Client: The target is a DUF4262 domain-containing protein from Gammaproteobacteria.

Target sequence: MSKSEIKENIEECGWHFLFVFDPNGEHEDFSYSVGLEEKFDHPEIIIFGLKKDSAHAIIADIVEDIKSGVKMEPNTKLGNVIGGGFEVMFKPIISSAYKEYLGTAVDYYGREFRALVMFWPDKSNLLPTEKGCEVTVQDEALAIV

Starting minibinder sequence: QPPLTRGQRRFPEAYEQGGEPELNSTLEEKRELARAYEEGDEEVEIEPDESGGAGRYIVYMPP

Structure prediction before any mutation:
Amino acid sequence: MSKSEIKENIEECGWHFLFVFDPNGEHEDFSYSVGLEEKFDHPEIIIFGLKKDSAHAIIADIVEDIKSGVKMEPNTKLGNVIGGGFEVMFKPIISSAYKEYLGTAVDYYGREFRALVMFWPDKSNLLPTEKGCEVTVQDEALAIV
Amino acid sequence: QPPLTRGQRRFPEAYEQGGEPELNSTLEEKRELARAYEEGDEEVEIEPDESGGAGRYIVYMPP
């Protein structure tokens, strides 16, 4: 029943949320959107390393910005995406990673679509792409950008 | 101008209070979700991730 609701939620709300986890602990948790490309001409958003409810709230806020006309520019530090003066960075996902990390979106679209990882910083406002970042739960994402 | 206050941006609040963001689910939490799927008794819609690496699961949540 869950897959049949994806199309309805995209039609009604503009997107649907997925959370992916590994009960064996070999891979990091990640979450992503489906529908943004079709409804808003915006890449899908994927976030690594956060619990389901935290990632859901963050992506929902980003989607509200996207609905208002904001485009998340890739490969640059962006403020005002998350609070507290912290900066994030969006990076395009390499095509070879799509099936493994975006499988439901691949099935939904049946065509090419764009996707961005959002990297989030440690408490010193350092991103995983920067030397000295103390948060490591996004290291899997570094391998697919 | 300050960060947007629309839809309270939850993540950094933990940092500002000296805490940590809510990181990865615990292995116990993940195993309980996977077990609920395997037993067929669940309220949360969960499926194996057939297109990802073996052993992962997908949770579908509405926006």
């Amino acid at each position: 029943m869950s897959k049949s609701e994806i199309k309805e939620n995209i039609e009604e709300c503009g997107w649907h949320f997925l959370f992916v986890f590994d009960p064996n602990g070999e891979h990091e948790d990640f979450s992503y959107s489906v529908g943004l490309e079709e409804k808003f001409d915006h890449p899908e958003i994927i976030i690594f390393g956060l619990k389901k409810d935290s990632a859901h709230a963050i992506i929902a806020d980003i989607v509200e910005d996207i609905k208002s006309g904001v485009k998340m520019e890739p490969n640059t530090k962006l403020g005002n995406v998350i609070g507290g003066g912290f900066e994030v960075m969006f990076k395009p996902i390499i095509s070879s990673a799509y099936k493994e990390y975006l499988g439901t979106a691949v099935d939904y679209y049946g065509r090419e679509f764009r996707a961005l990882v959002m990297f989030w910083p440690d408490k010193s406002n350092l991103l995983p792409t920067e030397k000295g970042c103390e948060v490591t739960v996004q290291d899997e994402a570094l391998a697919i950008v | 101008q300050p960060p947007l206050t629309r839809g309270q941006r939850r993540f950094p609040e933990a940092y500002e209070q000296g805490g940590e963001p809510e990181l990865n689910s615990t292995l116990e939490e993940k195993r309980e979700l996977a077990r609920a799927y395997e037993e067929g008794d669940e309220e949360v819609e969960i499926e194996p991730d057939e297109s990802g690496g073996a052993g992962r699961y997908i949770v579908y949540m509405p926006p």

Consultant: All structures and binding effects here are computed, and would need experiments to confirm them.

Client: The first trial makes two swaps in the binder, N24V and Y60H. Its loop residue Asn24 hydrogen-bonds to the target's Glu28, Asp29 and Gly49, and its strand residue Tyr60 rests against target Ser2, Ile6 and Leu18. What does the pair do to binding?

Consultant: It greatly strengthens predicted binding, and this variant becomes the running best. Val24 trades the polar bonds for nonpolar contact with target Val137. His60 stays against target Leu18, reaches Met1 and hydrogen-bonds to His16. Elsewhere, binder Thr5 gains a hydrogen bond to target Asp61. Either swap could account for the gain.

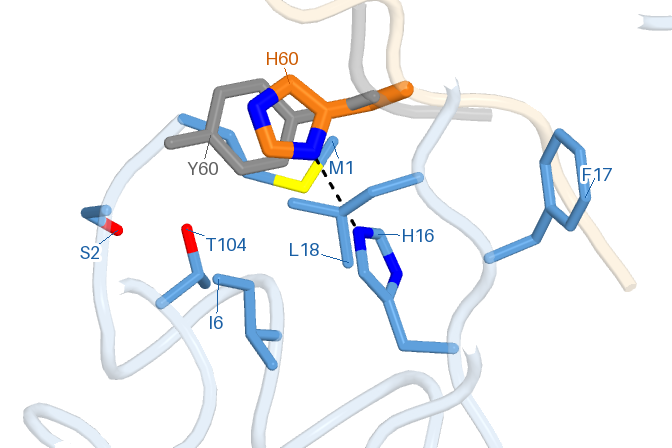
Y60H is shown with the old side chain gray, the new one orange, and target residues including Met1, His16 and Leu18 blue. Dashes in these pictures mark polar contacts in a single prediction; the text follows the consensus of the predictions, so the two can differ.

Client: Next come K30L and G52S. Lys30, in the binder's second helix, touches target Phe21 and forms a salt bridge with Asp29; binder loop residue Gly52 grazes target Glu100. Is this variant stronger or weaker than the running best?

Consultant: Stronger, by prediction, so both swaps stay. Leu30 lies against target Phe19 and Phe21, while Ser52 remains peripheral. Covering those aromatic rings may be worth more than the salt bridge, though neither swap is tested alone.

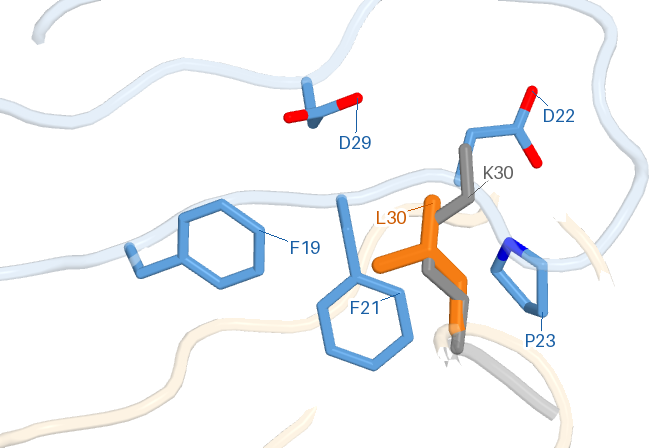
K30L is shown with target Phe19, Phe21 and Asp29.

Client: In the binder's loops, Leu23 touches target Leu50 and shares a backbone hydrogen bond with Lys51, while binder Asp49 skims target Val20 and Glu100. Any binding penalty from L23T with D49F?

Consultant: Yes, a large predicted penalty, so neither is kept. Thr23 retains the backbone bond but loses target Leu50; Phe49 meets target Val20 and Phe30. Losing leucine's hydrophobic contact may hurt, or the new ring may fit poorly.

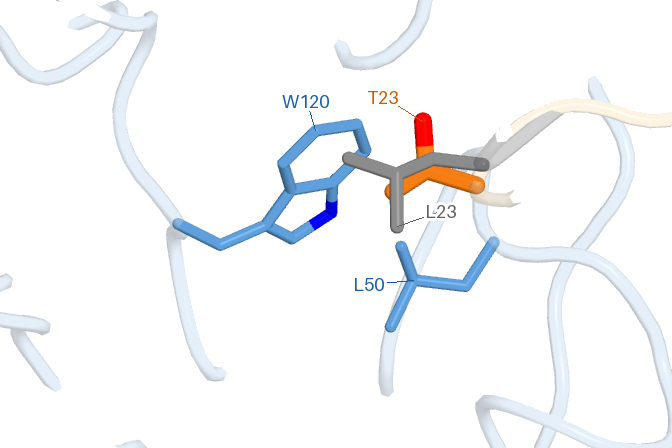
L23T is shown with target Leu50 and Trp120.

Client: Phe11, in the binder's first helix, nestles among target Leu50, Ile58, Ile82, Phe86 and Trp120, and binder Leu30 covers target Phe19 and Phe21. Rank F11Y with L30I against the running best: which binds more strongly?

Consultant: The running best is predicted to, and it stays. Tyr11 hydrogen-bonds to the backbone of target Pro121 but leaves Leu50 and Ile58. Binder Ile30 keeps both rings. A hydroxyl may suit that greasy pocket poorly, although isoleucine's branching could also strain the second helix.

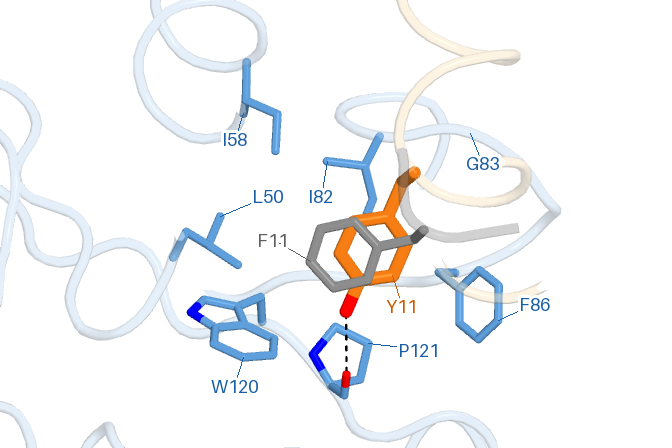
F11Y is shown with target Leu50, Ile58, Trp120 and Pro121.

Client: Tyr57, on the binder's second strand, pairs with the backbone of target Phe21 and leans on its ring and on Pro23. Could Y57R boost binding?

Consultant: No, it is predicted to reduce binding and is dropped. Arg57 keeps the same partners, so the contacts alone don't explain the loss. Perhaps a flat ring fits that nonpolar surface better than a flexible, charged chain.

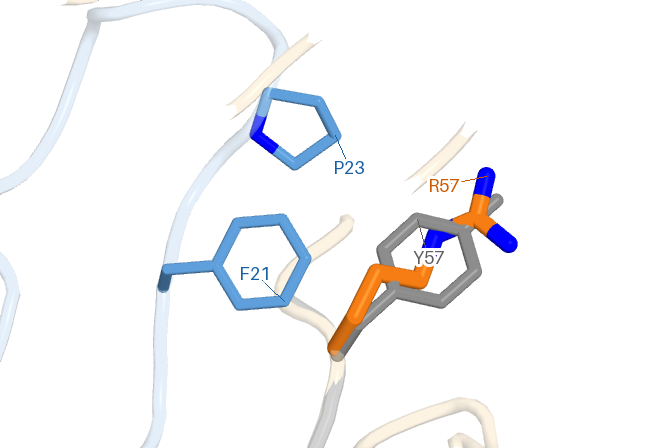
Y57R is shown with target Phe21 and Pro23.

Client: Pro12, in the binder's first helix, sits against target Gly83 and Gly84. What is your best estimate: does P12Q strengthen, weaken or preserve binding?

Consultant: Preserves it, by this estimate, and the running best stands. Gln12 finds no lasting partner, and binder Phe11 slips off target Leu50 and Ile58. New contacts elsewhere, including a backbone hydrogen bond from binder Gly7 to target Asp61, may compensate.

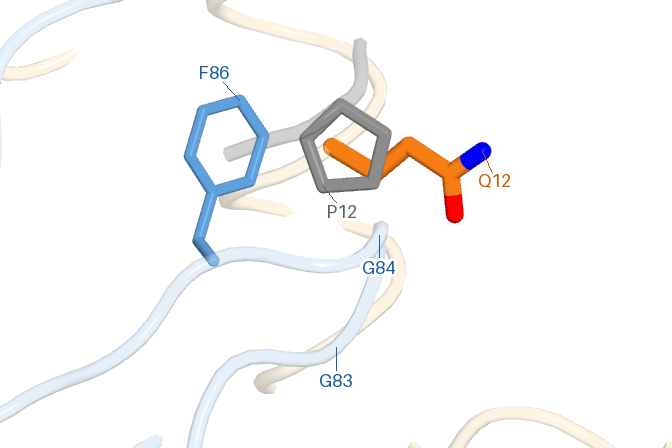
P12Q is shown with target Gly83, Gly84 and Phe86.

Client: Binder loop residue Ser25 brushes target Phe19, Asp29, Gly49 and Lys51, while binder His60 contacts target Met1, His16 and Leu18. What do S25T and H60I together do to binding?

Consultant: They sharply weaken modelled binding, and both are set aside. Thr25 still makes only glancing contact. Ile60 stays beside target His16 and Leu18 but loses Met1 and the hydrogen bond to His16. That polar pairing plausibly matters, though the loop swap may share the blame.

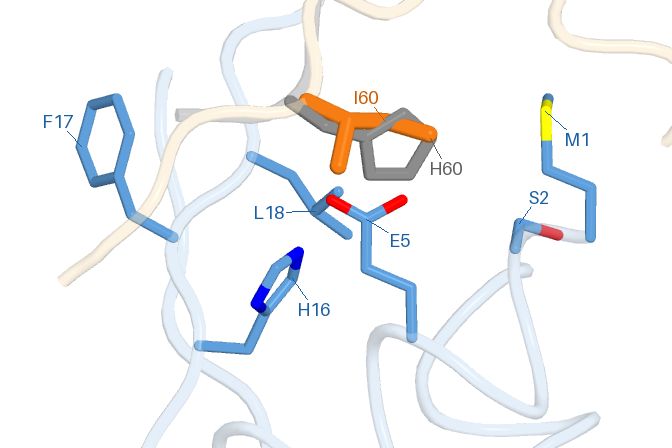
H60I is shown with target Met1, His16 and Leu18.

Client: Tyr15, in the binder's first helix, touches target Phe86, Asp122 and Lys123 and hydrogen-bonds to the backbone of Pro121. Is Y15L stronger or weaker than the running best?

Consultant: Neither; predicted binding is about on par, and tyrosine stays. Leu15 keeps target Phe86 and Lys123 without the hydrogen bond, suggesting that nonpolar bulk does much of the work here.

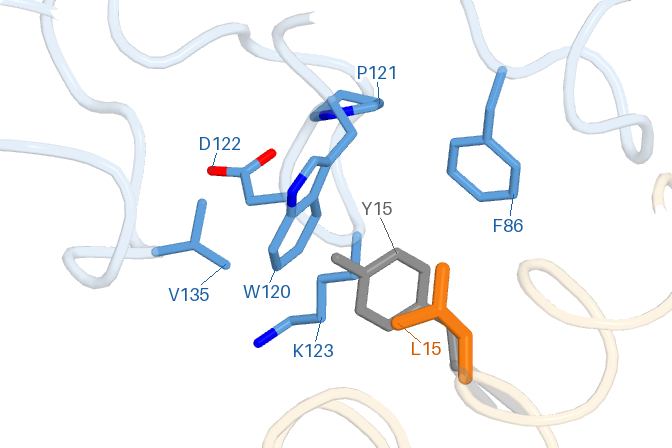
Y15L is shown with target Phe86, Pro121 and Lys123.

Client: Binder loop residue Thr5 hydrogen-bonds to target Asp61, while binder Ser25 only skirts the target around Phe19 and Lys51. Any binding penalty from T5Y with S25W?

Consultant: Yes, a computed penalty, so neither carries forward. Tyr5 has no stable target contact, while Trp25 settles against target Phe19, Lys51 and Lys52. The added surface may not repay the lost hydrogen bond, or tryptophan may be awkward in this loop.

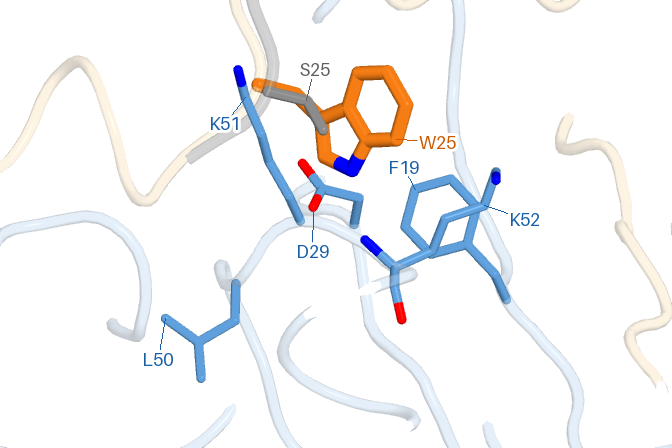
S25W is shown with target Phe19, Lys51 and Lys52.

Client: Arg10, in the binder's first helix, hydrogen-bonds to target Ser54, and binder Leu23 rests on target Leu50. How does R10M with L23G rank against the running best?

Consultant: The running best is expected to bind more strongly and is retained. Met10 only grazes target Asp53, Ser54 and Ala57. Binder Gly23 keeps the backbone bond to target Lys51 but has no side chain to offer Leu50. Both positions lose contact, and glycine may also loosen the loop.

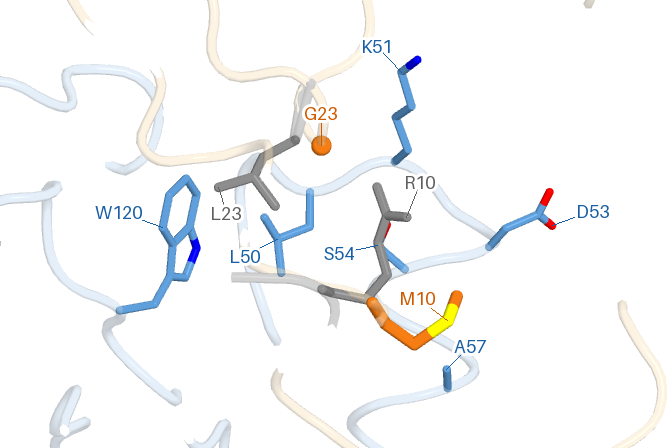
L23G and R10M are shown with target Leu50, Lys51 and Ser54.

Client: Glu47, on the binder's first strand, hydrogen-bonds to the backbone of target Met1, and binder Tyr57 lies on target Phe21 and Pro23. Could E47F with Y57I boost binding?

Consultant: No, predicted binding falls steeply, and the pair is discarded. Phe47 loses the bond and merely skims target Lys99 and Glu100. Binder Ile57 keeps its partners, but the whole binder shifts, separating its Thr5 from target Asp61. One or both original residues may help set its orientation.

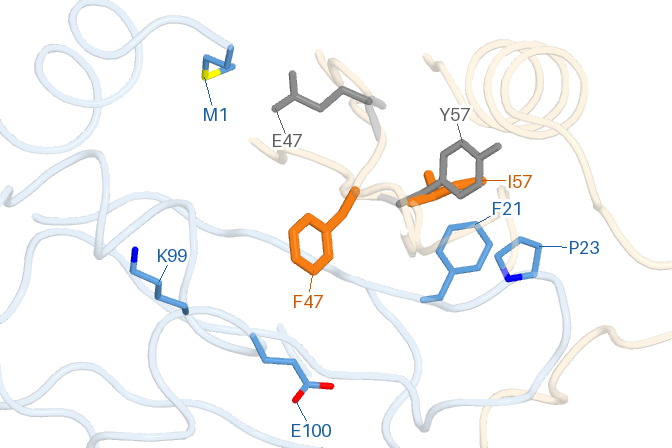
Y57I and E47F are shown with target Met1, Phe21, Pro23 and Glu100.

Client: Now Y15L comes with L23A, changing the binder tyrosine beside target Phe86 and Lys123 and the leucine on target Leu50. Would you estimate that this strengthens, weakens or preserves binding?

Consultant: Weakens, by this estimate, so the running best holds. Leu15 retains only target Phe86. Binder Ala23 keeps its backbone bond and touches target Trp120, but loses Leu50. Since Y15L alone is about neutral, shortening binder Leu23 is the likelier cause.

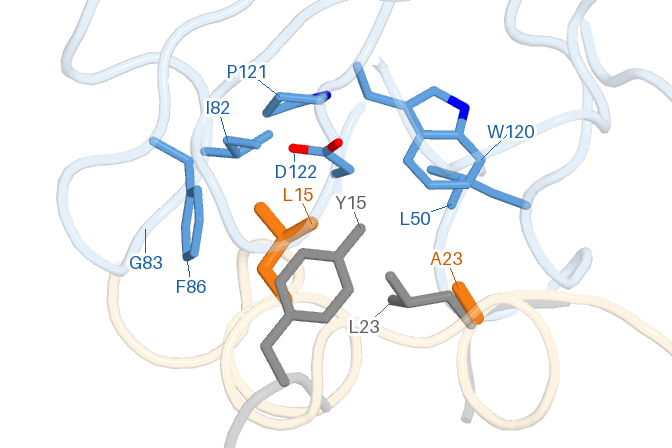
Y15L and L23A are shown with target Leu50, Phe86 and Trp120.

Client: Arg31, in the binder's second helix, lies along target Pro23 and hydrogen-bonds to its backbone, much as binder Glu47 bonds to target Met1. What do R31Y and E47L do to binding?

Consultant: They greatly weaken it in the prediction, and neither is adopted. Tyr31 and Leu47 hardly reach those partners, and both hydrogen bonds vanish. These exposed backbone groups seem to favor long polar side chains, though the two losses can't be separated.

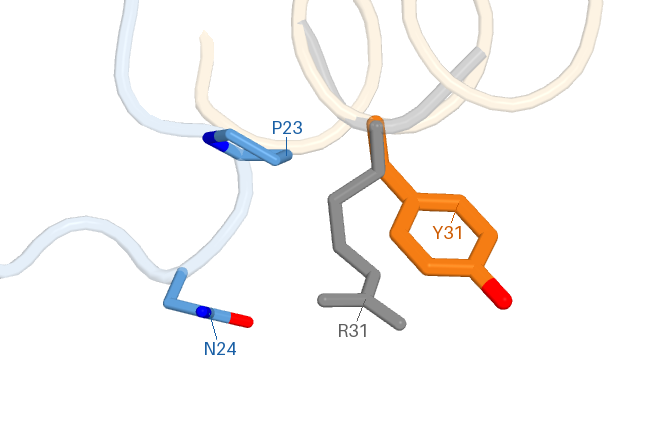
R31Y is shown with target Pro23 and Asn24.

Client: Binder loop residue Ala54 has only faint contact with target His27. Is A54N stronger or weaker than the running best?

Consultant: Neither; it is modelled as about equal, so alanine remains. Asn54 makes fuller contact with target His27, but that apparently adds little at this edge of the interface.

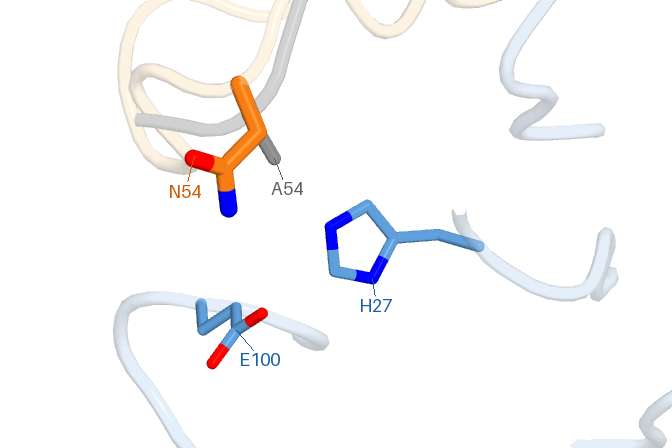
A54N is shown with target His27 and Glu100.

Client: Glu29, in the binder's second helix, brushes target Lys51. Met61, on its second strand, pairs with the backbone of target Phe17 and fits among Phe17, Lys52 and His56. Any binding penalty from E29L with M61Y?

Consultant: Yes, a large one is predicted, and both are rejected. Leu29 reaches target Phe19 and Phe21. Binder Tyr61 also gains target Phe19, but loses His56 and the backbone pairing, while binder Leu23 parts from target Leu50 and Lys51. The new contacts may come at the cost of proper backbone alignment.

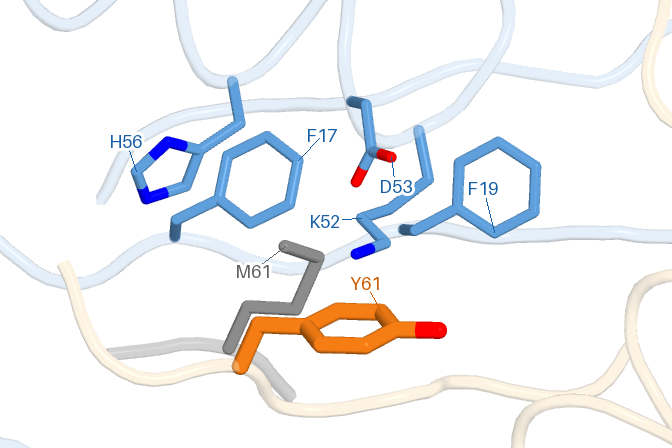
M61Y is shown with target Phe17, Phe19, Lys52 and His56.

Client: Binder loop residue Glu20 rests on target Val135, and binder Glu47 bonds to target Met1. Rank E20D with E47R against the running best: which binds more strongly?

Consultant: The running best, as computed, so it stays. The shorter Asp20 scarcely reaches target Val135, and binder Arg47 touches target Met1 without the hydrogen bond. Reduced reach or reversed charge could each explain the decline.

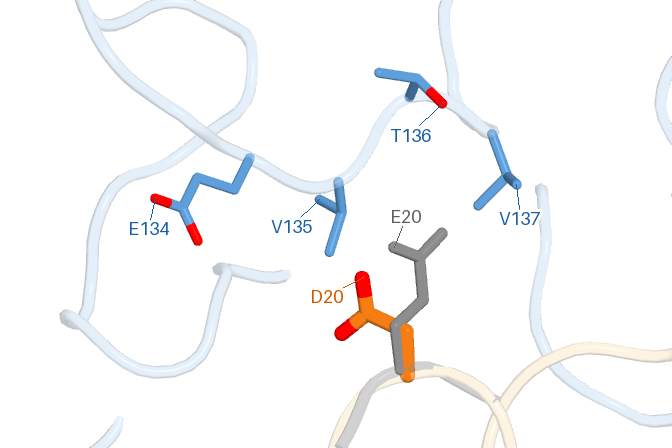
E20D is shown with target Glu134 and Val135.

Client: Binder Arg10 touches target Ser54 and hydrogen-bonds to it. Could R10I boost binding?

Consultant: Yes, it is predicted to, and this variant becomes the running best. Ile10 gives up the hydrogen bond but sits against target Ser54 and Ile58, while binder Arg6 gains contact with target Ala57. Isoleucine probably extends the hydrophobic patch around binder Phe11. Shape may matter too, since methionine makes little contact here in its paired trial.

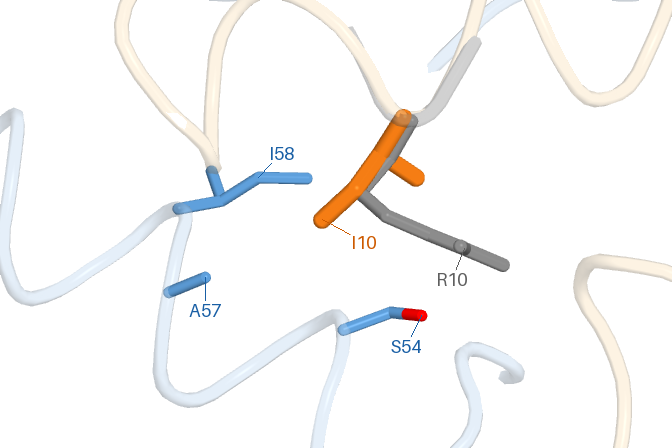
R10I is shown with target Ser54, Ala57 and Ile58.

Client: Which design is best overall?

Consultant: The one carrying R10I, N24V, K30L, G52S and Y60H. It is predicted to bind far better than the start, with a confidently modelled interface.

Its sequence is: QPPLTRGQRIFPEAYEQGGEPELVSTLEELRELARAYEEGDEEVEIEPDESSGAGRYIVHMPP

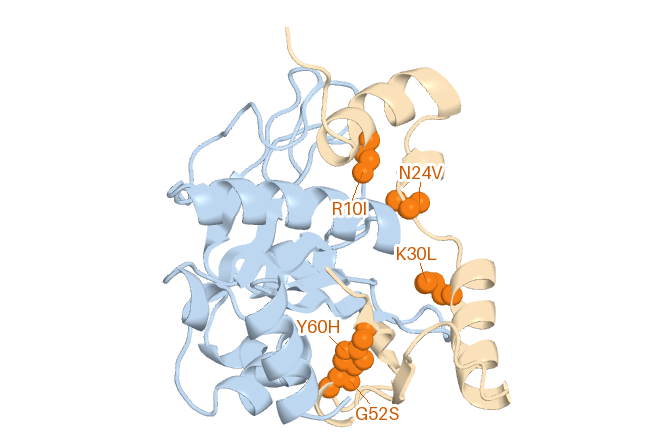
The whole final complex is shown with the target pale blue, the binder pale orange, and side chains that differ from the start as orange spheres.

Client: What does this target want from a binder?

Consultant: The predictions favor a strand whose Tyr57, Val59 and Met61 pair with the backbone of target Phe21, Phe19 and Phe17. They also favor fitted hydrophobic side chains: binder Ile10 and Phe11 around target Ile58, binder Leu23 on target Leu50 and Trp120, binder Val24 on target Val137, and binder Leu30 over target Phe19 and Phe21. The binder's Thr5, Arg31, Glu47 and His60 supply hydrogen bonds that appear worth keeping, though that evidence comes from paired swaps.

Binder positions 12, 15 and 54 tolerate the single swaps tried. The predictions argue against arginine at 57 and shrinking Leu23 and, less directly, against tyrosine at 11 or 61 and replacing Glu47. They give little support to adding aromatic bulk when existing hydrogen bonds are lost along the way.